Student: The target is a SnoaL-like domain-containing protein from Streptosporangiales.

Target sequence: MSIEEIVAGFHAAMLHKSADELADLYAEDALHEFPFGGLAPYEGREAVRENYRATWGATPFEVEEVRQVALHRTQDPEVVVVEQTVHGTAGGHRLTVPGLLVLRIRDGKIVHTRDYMDTSAIAQVRAAG

Starting minibinder sequence: LPKRRGGVVPERKFRAHVSATIWAIAFGFPADEILAILVSEGFRSEEDLRDALEALRERYRHFRGYISEEERRHFEEAIERLEEAIERYLRRQ

Modelled complex:
């Protein structure tokens, strides 16, 4: 898969809340970490699948659109930075949750994700639902 | 990462649900709902439930410095409610 296809697949998995679609983008031994929120890294494709299956199945936020704001290529051809917004509703309130991903992609698979999630946006979702 | 004690929940599943509990707290899920999910996923023994609570506390100690005072109060209250729910559940066993 190309970088553009992998990023589109990531956003499609977010829209569908599909842990299987997301995990299938990852290499077997990939790392997914959360530099802001302090969550323990998800080590490996199957950890990604199990964690997202658990969390996306329970979230009150109904995703209506995932919009790619930007895709930045870097001087390292394996590394890209993706800016996106997630649009949806919680408790009848419309919310936009901005996010940034730093992805390392090798051999058509994600080998490393740094997921810079905005915790203030999560608090807004909580207050709405 | 918290070391799994002698419970019956496999380590990868244990870690996934500690992470999911952090997310559930962040989204404002009530403690009884969080506990119901944990029980449905096999966290039924005293060992598994107390280990999950301790792993959650350890994770919170690592990230509390990166979140606002409002978020810290929210998490601390939610963890207390979850402990109370776990204690009620274990008393019924």
């Amino acid at each position: 898969m190309s970088i553009e296809e992998i990023v589109a697949g990531f956003h499609a998995a977010m829209l569908h809340k599909s842990a299987d679609e997301l995990a299938d983008l990852y290499a077997e031994d990939a790392l997914h970490e959360f530099p802001f929120g302090g969550l323990a890294p998800y080590e490996g494709r199957e950890a990604v699948r199990e964690n997202y299956r658990a969390t996306w199945g329970a979230t009150p936020f109904e995703v209506e659109e995932v919009r790619q704001v930007a895709l930045h290529r870097t001087q390292d051809p394996e590394v890209v930075v993706v800016e996106q917004t997630v649009h949806g509703t919680a408790g009848g309130h419309r919310l936009t949750v901005p996010g940034l991903l730093v992805l390392r992609i090798r051999d058509g698979k994600i080998v490393h994700t740094r997921d810079y999630m905005d915790t203030s946006a999560i608090a807004q979702v909580r207050a709405a639902g | 990462l918290p070391k799994r004690r002698g419970g019956v929940v496999p380590e990868r599943k244990f870690r996934a649900h500690v992470s999911a509990t952090i997310w559930a707290i962040a989204f404002g899920f009530p403690a009884d709902e969080i506990l119901a999910i944990l029980v449905s996923e096999g966290f039924r023994s005293e060992e598994d439930l107390r280990d999950a609570l301790e792993a959650l506390r350890e994770r919170y100690r690592h990230f509390r410095g990166y979140i606002s005072e409002e978020e810290r109060r929210h998490f601390e209250e939610a963890i207390e409610r979850l402990e109370e729910a776990i204690e009620r559940y274990l008393r019924r066993q």

All structures and binding outcomes here are computed predictions, not measurements.

Suppose binder Phe27 to Ile were present, replacing a ring that rests against target Pro60, Ile122 and Val125. Would predicted binding be poorer?

Tutor: Yes, poorer, so the starting design remains the parent sequence. The variant cannot be placed reliably on the target. Isoleucine may be too short to fill this hydrophobic patch.

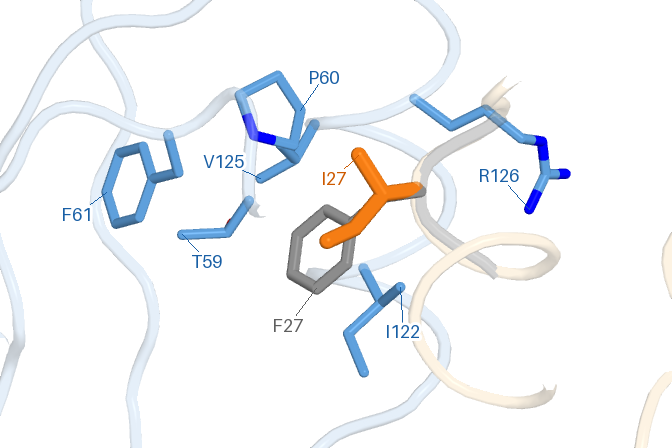
Phe27 to Ile, overlaid on the parent's pose, with the old side chain gray, the new one orange and target residues, including Pro60, Ile122 and Val125, blue. Here and below, any dashes link polar atoms that lie close in one sampled model; the text follows the consensus of the predictions, so the two can differ.

Student: Binder Phe29 lies against target Ala58, Thr59 and Pro60. Quick check on Phe29 to Asp: gain, loss, or wash?

Tutor: A predicted wash, so Phe29 stays. Aspartate only grazes target Ala58 and Pro60, while contacts shift along target residues Gly37 to Ala40. The ring appears dispensable.

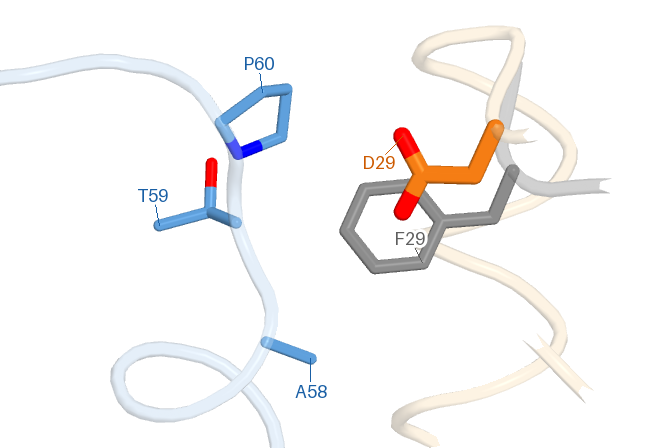
Phe29 to Asp beside target Ala58, Thr59 and Pro60.

Student: Binder Arg59, in helix 3, touches target Ala40. Should I prioritize Arg59 to Gln?

Tutor: Yes, predicted binding rises, and this becomes the parent sequence. Glutamine hardly reaches Ala40, but binder Tyr66 now meets target Gly38. A shorter, neutral side chain may let the helix settle against this loop.

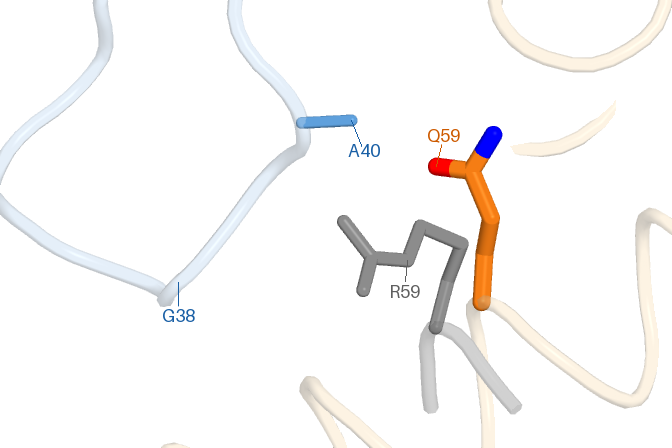
Arg59 to Gln near target Gly38 and Ala40.

Student: Binder Gly28, in a loop, just brushes target Arg126. Classify binding with Gly28 to Ser as increased, decreased, or unchanged.

Tutor: Decreased in the prediction, so glycine stays. Serine presses against Arg126 and binder Gln59 reaches target Leu39, but binder Tyr66 loses target Gly38. The turn may need glycine's backbone freedom.

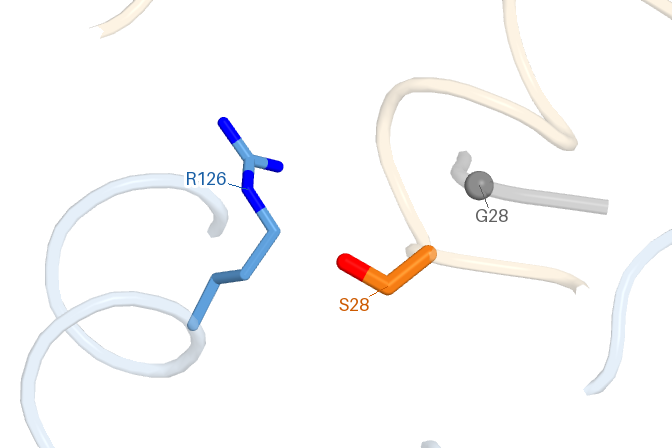
Gly28 to Ser beside target Arg126.

Student: Binder Ala26, in helix 1, makes a backbone hydrogen bond to target Arg126. Relative to the parent sequence, is the Ala26 to Met variant tighter or looser?

Tutor: Much tighter, as modelled, and it is carried forward. Methionine keeps that bond and adds packing against target Thr119 and Ile122. Its flexible, nonpolar side chain probably fills space that alanine leaves empty.

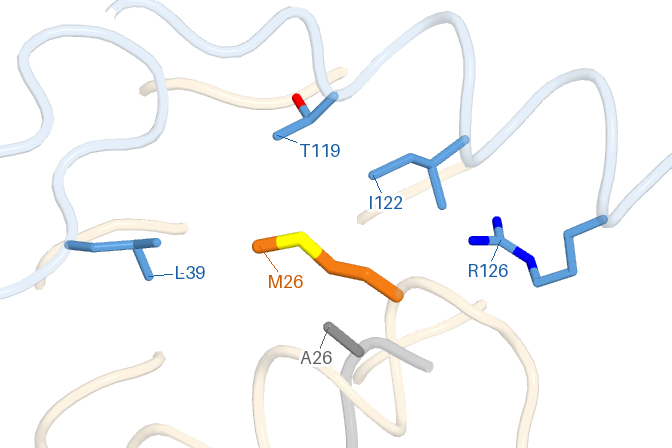
Ala26 to Met among target Leu39, Thr119, Ile122 and Arg126.

Student: Binder Phe63, in helix 3, rests on target Gly38. How do you rate Phe63 to Ser?

Tutor: Beneficial, the prediction suggests, and it joins the parent sequence. Serine only skims the target loop from Phe36 to Gly38, but binder Gln59 now hydrogen bonds to the backbone of target Gly37 and contacts Gly38 and Leu39. Removing the ring plausibly allows a closer approach.

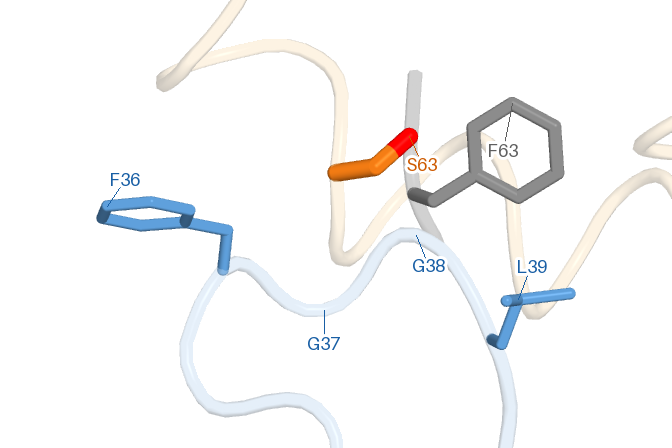
Phe63 to Ser along target Phe36, Gly37, Gly38 and Leu39.

Student: Binder His17, in helix 1, contacts target Ala54. Suppose His17 to Phe were present. Would this be a poorer binder?

Tutor: Yes, it is predicted to be poorer, so histidine stays. Phenylalanine still contacts Ala54, while binder Phe27 loses target Leu95. The local contacts offer no clear explanation.

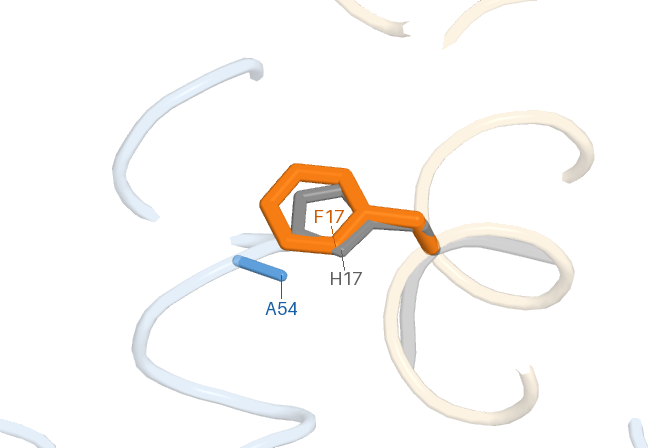
His17 to Phe beside target Ala54.

Student: Binder Gln59 bonds to the backbone of target Gly37 and touches Gly38, Leu39 and Ala40. Is Gln59 to Tyr a gain, loss, or wash?

Tutor: A computed loss, so glutamine stays. Tyrosine keeps Gly38 and Leu39 but gives up Ala40 and the hydrogen bond. Despite contacts gained elsewhere, the ring may be too bulky beside this loop.

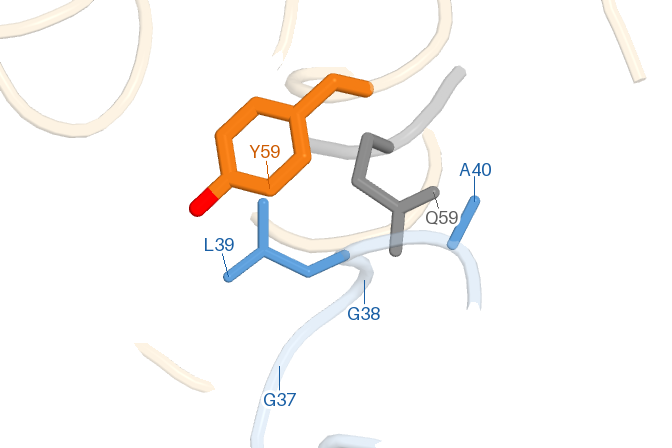
Gln59 to Tyr along target Gly37, Gly38, Leu39 and Ala40.

Student: Binder Trp23, in helix 1, sits among target Leu39, Thr55, Thr59 and Met117. Should I prioritize Trp23 to Ile?

Tutor: No particular reason; predicted binding is about the same, and tryptophan stays. Isoleucine retains Leu39 and Thr55, which suggests that a smaller hydrophobic group covers what matters here.

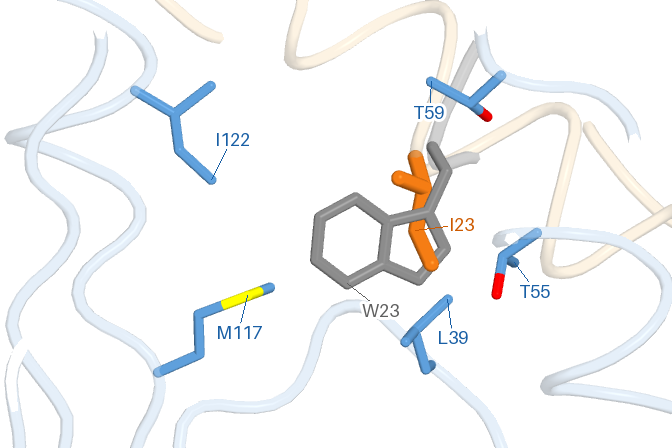
Trp23 to Ile among target Leu39, Thr55, Thr59 and Met117.

Student: Back to binder His17, against target Ala54. How would you classify the effect of His17 to Trp?

Tutor: Modelled binding is essentially unchanged, and the parent sequence stands. Tryptophan touches Ala54, and binder Lys13 gains a backbone hydrogen bond to target Glu50. Size alone cannot explain phenylalanine's result; perhaps the ring NH shared by histidine and tryptophan helps.

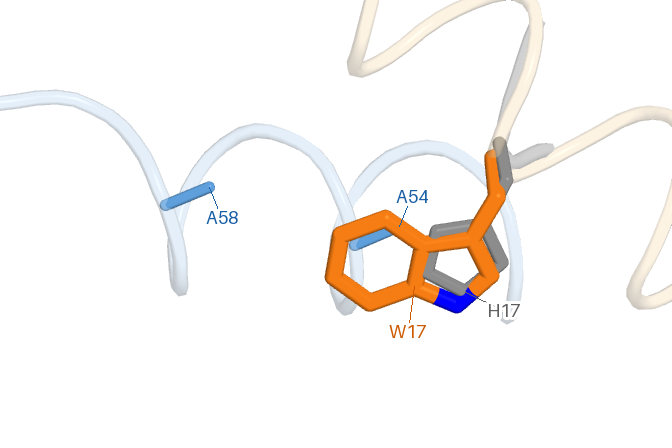
His17 to Trp near target Ala54 and Ala58.

Student: Binder Tyr66, in helix 3, now leans on target Phe36. Is the Tyr66 to Asn variant tighter or looser than the parent sequence?

Tutor: Neither; expected affinity is similar, so tyrosine stays. Asparagine hydrogen bonds to the backbone of Phe36, which may offset the lost aromatic packing.

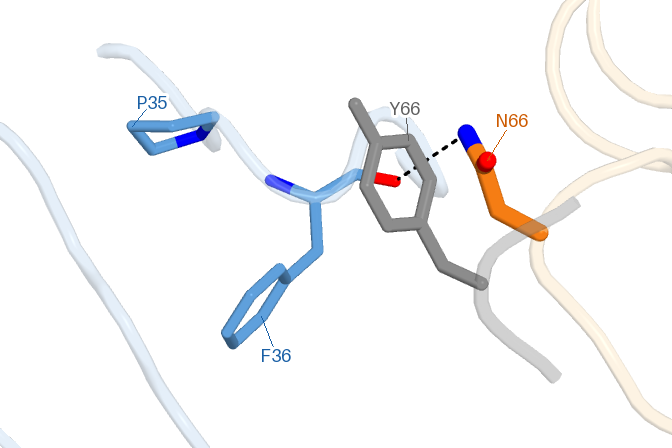
Tyr66 to Asn beside target Pro35 and Phe36.

Student: Binder Ile25, in helix 1, makes only glancing contact with target Arg126. Rate Ile25 to Val.

Tutor: Very harmful, going by the prediction, so isoleucine stays. Valine makes the same faint contact, leaving the drop unexplained by the interface. Ile25 might support the binder's own fold.

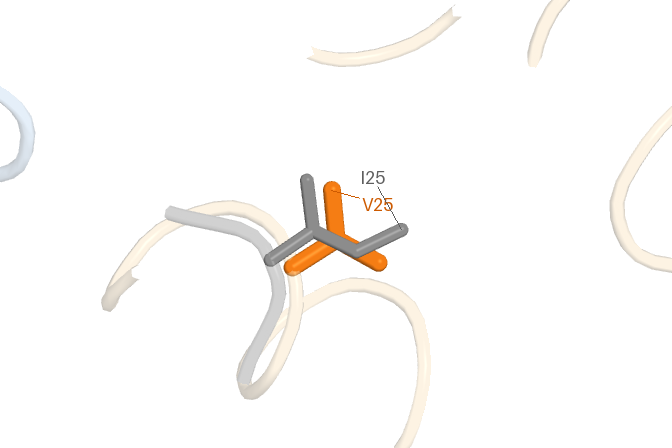
Ile25 to Val, with no target residue close enough to draw.

Student: Suppose Gly28 to Tyr were present, where the binder's glycine brushes target Arg126. Would binding suffer?

Tutor: Yes, predicted binding is far poorer, and glycine stays. No reliable bound arrangement emerges. Taken with serine, this suggests a turn with little tolerance for side chains, especially large ones.

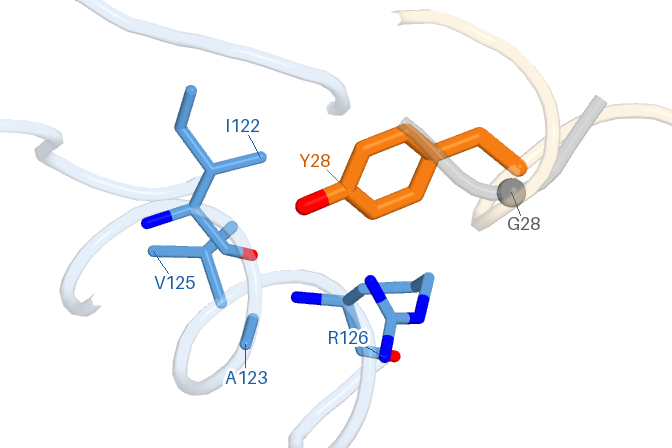
Gly28 to Tyr, overlaid on the parent's pose, near target Ile122, Ala123, Val125 and Arg126.

Student: Binder Phe29 now rests only on target Pro60. Quick check on Phe29 to Val: gain, loss, or wash?

Tutor: A predicted gain, and it enters the parent sequence. Valine keeps Pro60. Binder Trp23, Ser63 and Tyr66 pick up target Thr119, Gly38 and Gly37, respectively, though binder Gln59 loses its hydrogen bond and its Gly38 contact. A compact side chain may ease the fit while suiting proline's nonpolar ring better than aspartate does.

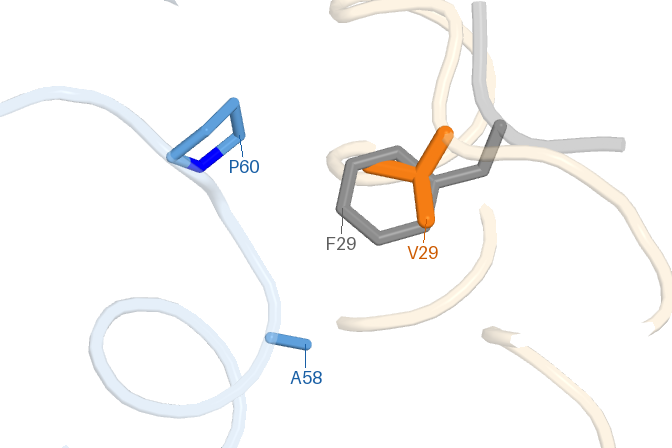
Phe29 to Val near target Ala58 and Pro60.

Student: Binder Glu71, in helix 4, forms a salt bridge with target Arg126. Should I prioritize Glu71 to Val?

Tutor: No, computed binding falls, so glutamate stays. Valine touches target Ala123 and Gln124, but the salt bridge goes, and other losses include binder Met26's backbone bond to Arg126. The negative charge probably helps position that arginine.

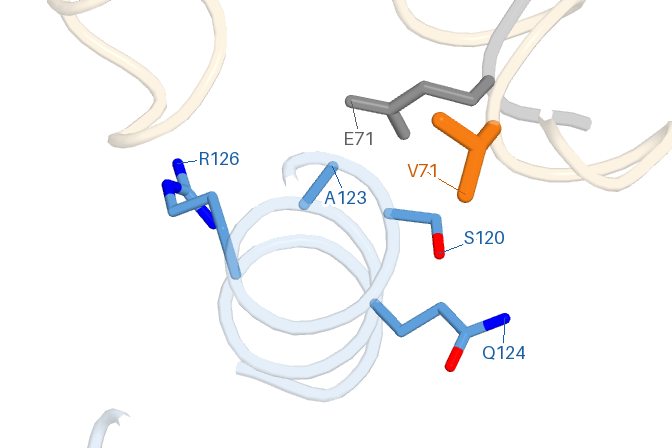
Glu71 to Val near target Ala123, Gln124 and Arg126.

Student: Binder Gln59 now contacts target Leu39 and Ala40. Classify the effect of Gln59 to Val.

Tutor: Predicted binding is about unchanged, so glutamine stays. Valine scarcely reaches Leu39, and binder Ser63 loses target Gly38. Avoiding a long or bulky side chain here seems to matter more than any particular contact.

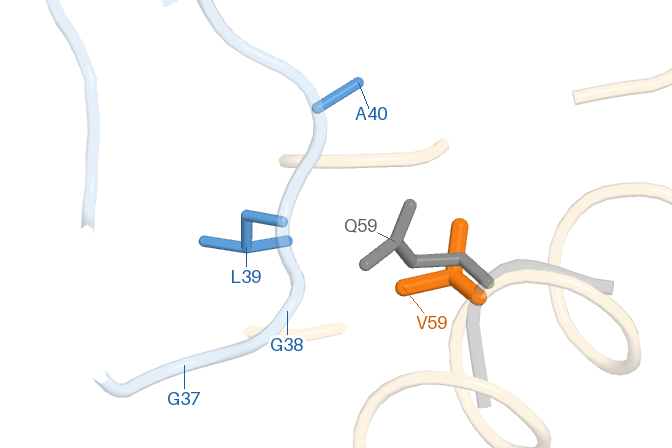
Gln59 to Val along target Gly37, Gly38, Leu39 and Ala40.

Student: Which variant ranks best overall?

Tutor: The one combining the substitutions Ala26 to Met, Phe29 to Val, Arg59 to Gln and Phe63 to Ser. It is predicted to bind far better than the start, with a confidently modelled interface.

Final sequence: LPKRRGGVVPERKFRAHVSATIWAIMFGVPADEILAILVSEGFRSEEDLRDALEALREQYRHSRGYISEEERRHFEEAIERLEEAIERYLRRQ

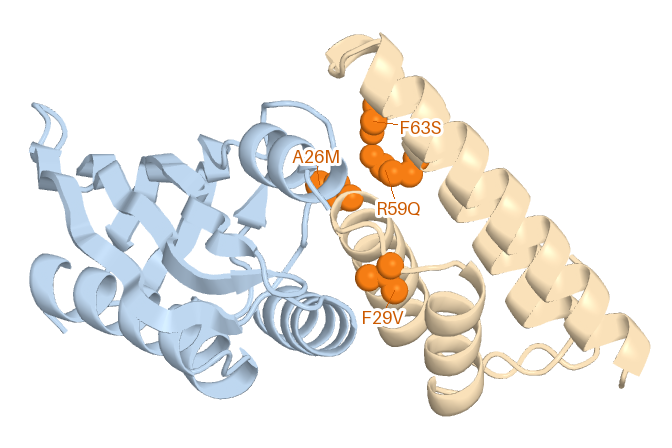
The final complex, with the target pale blue, the binder pale orange and side chains that differ from the start as orange spheres.

Student: What does this target want from a binder?

Tutor: The predictions favor a hydrophobic face on binder helix 1: Met26 against target Thr119, the Phe27 ring among target Pro60, Phe61, Leu95 and Ile122, and tryptophan or isoleucine at 23 against target Leu39 and Thr55. They also favor compact, nonpolar binder Val29 against target Pro60, and acidic binder Glu71 paired with target Arg126.

Facing the target loop from Phe36 to Ala40, modest binder side chains fare best at 59 (glutamine or valine) and 63 (serine), while 66 accepts tyrosine or asparagine. The predictions argue against bulk at binder positions 59 and 63, phenylalanine at 17, shortening Ile25, replacing Gly28, and giving up the Phe27 ring or the Glu71 charge.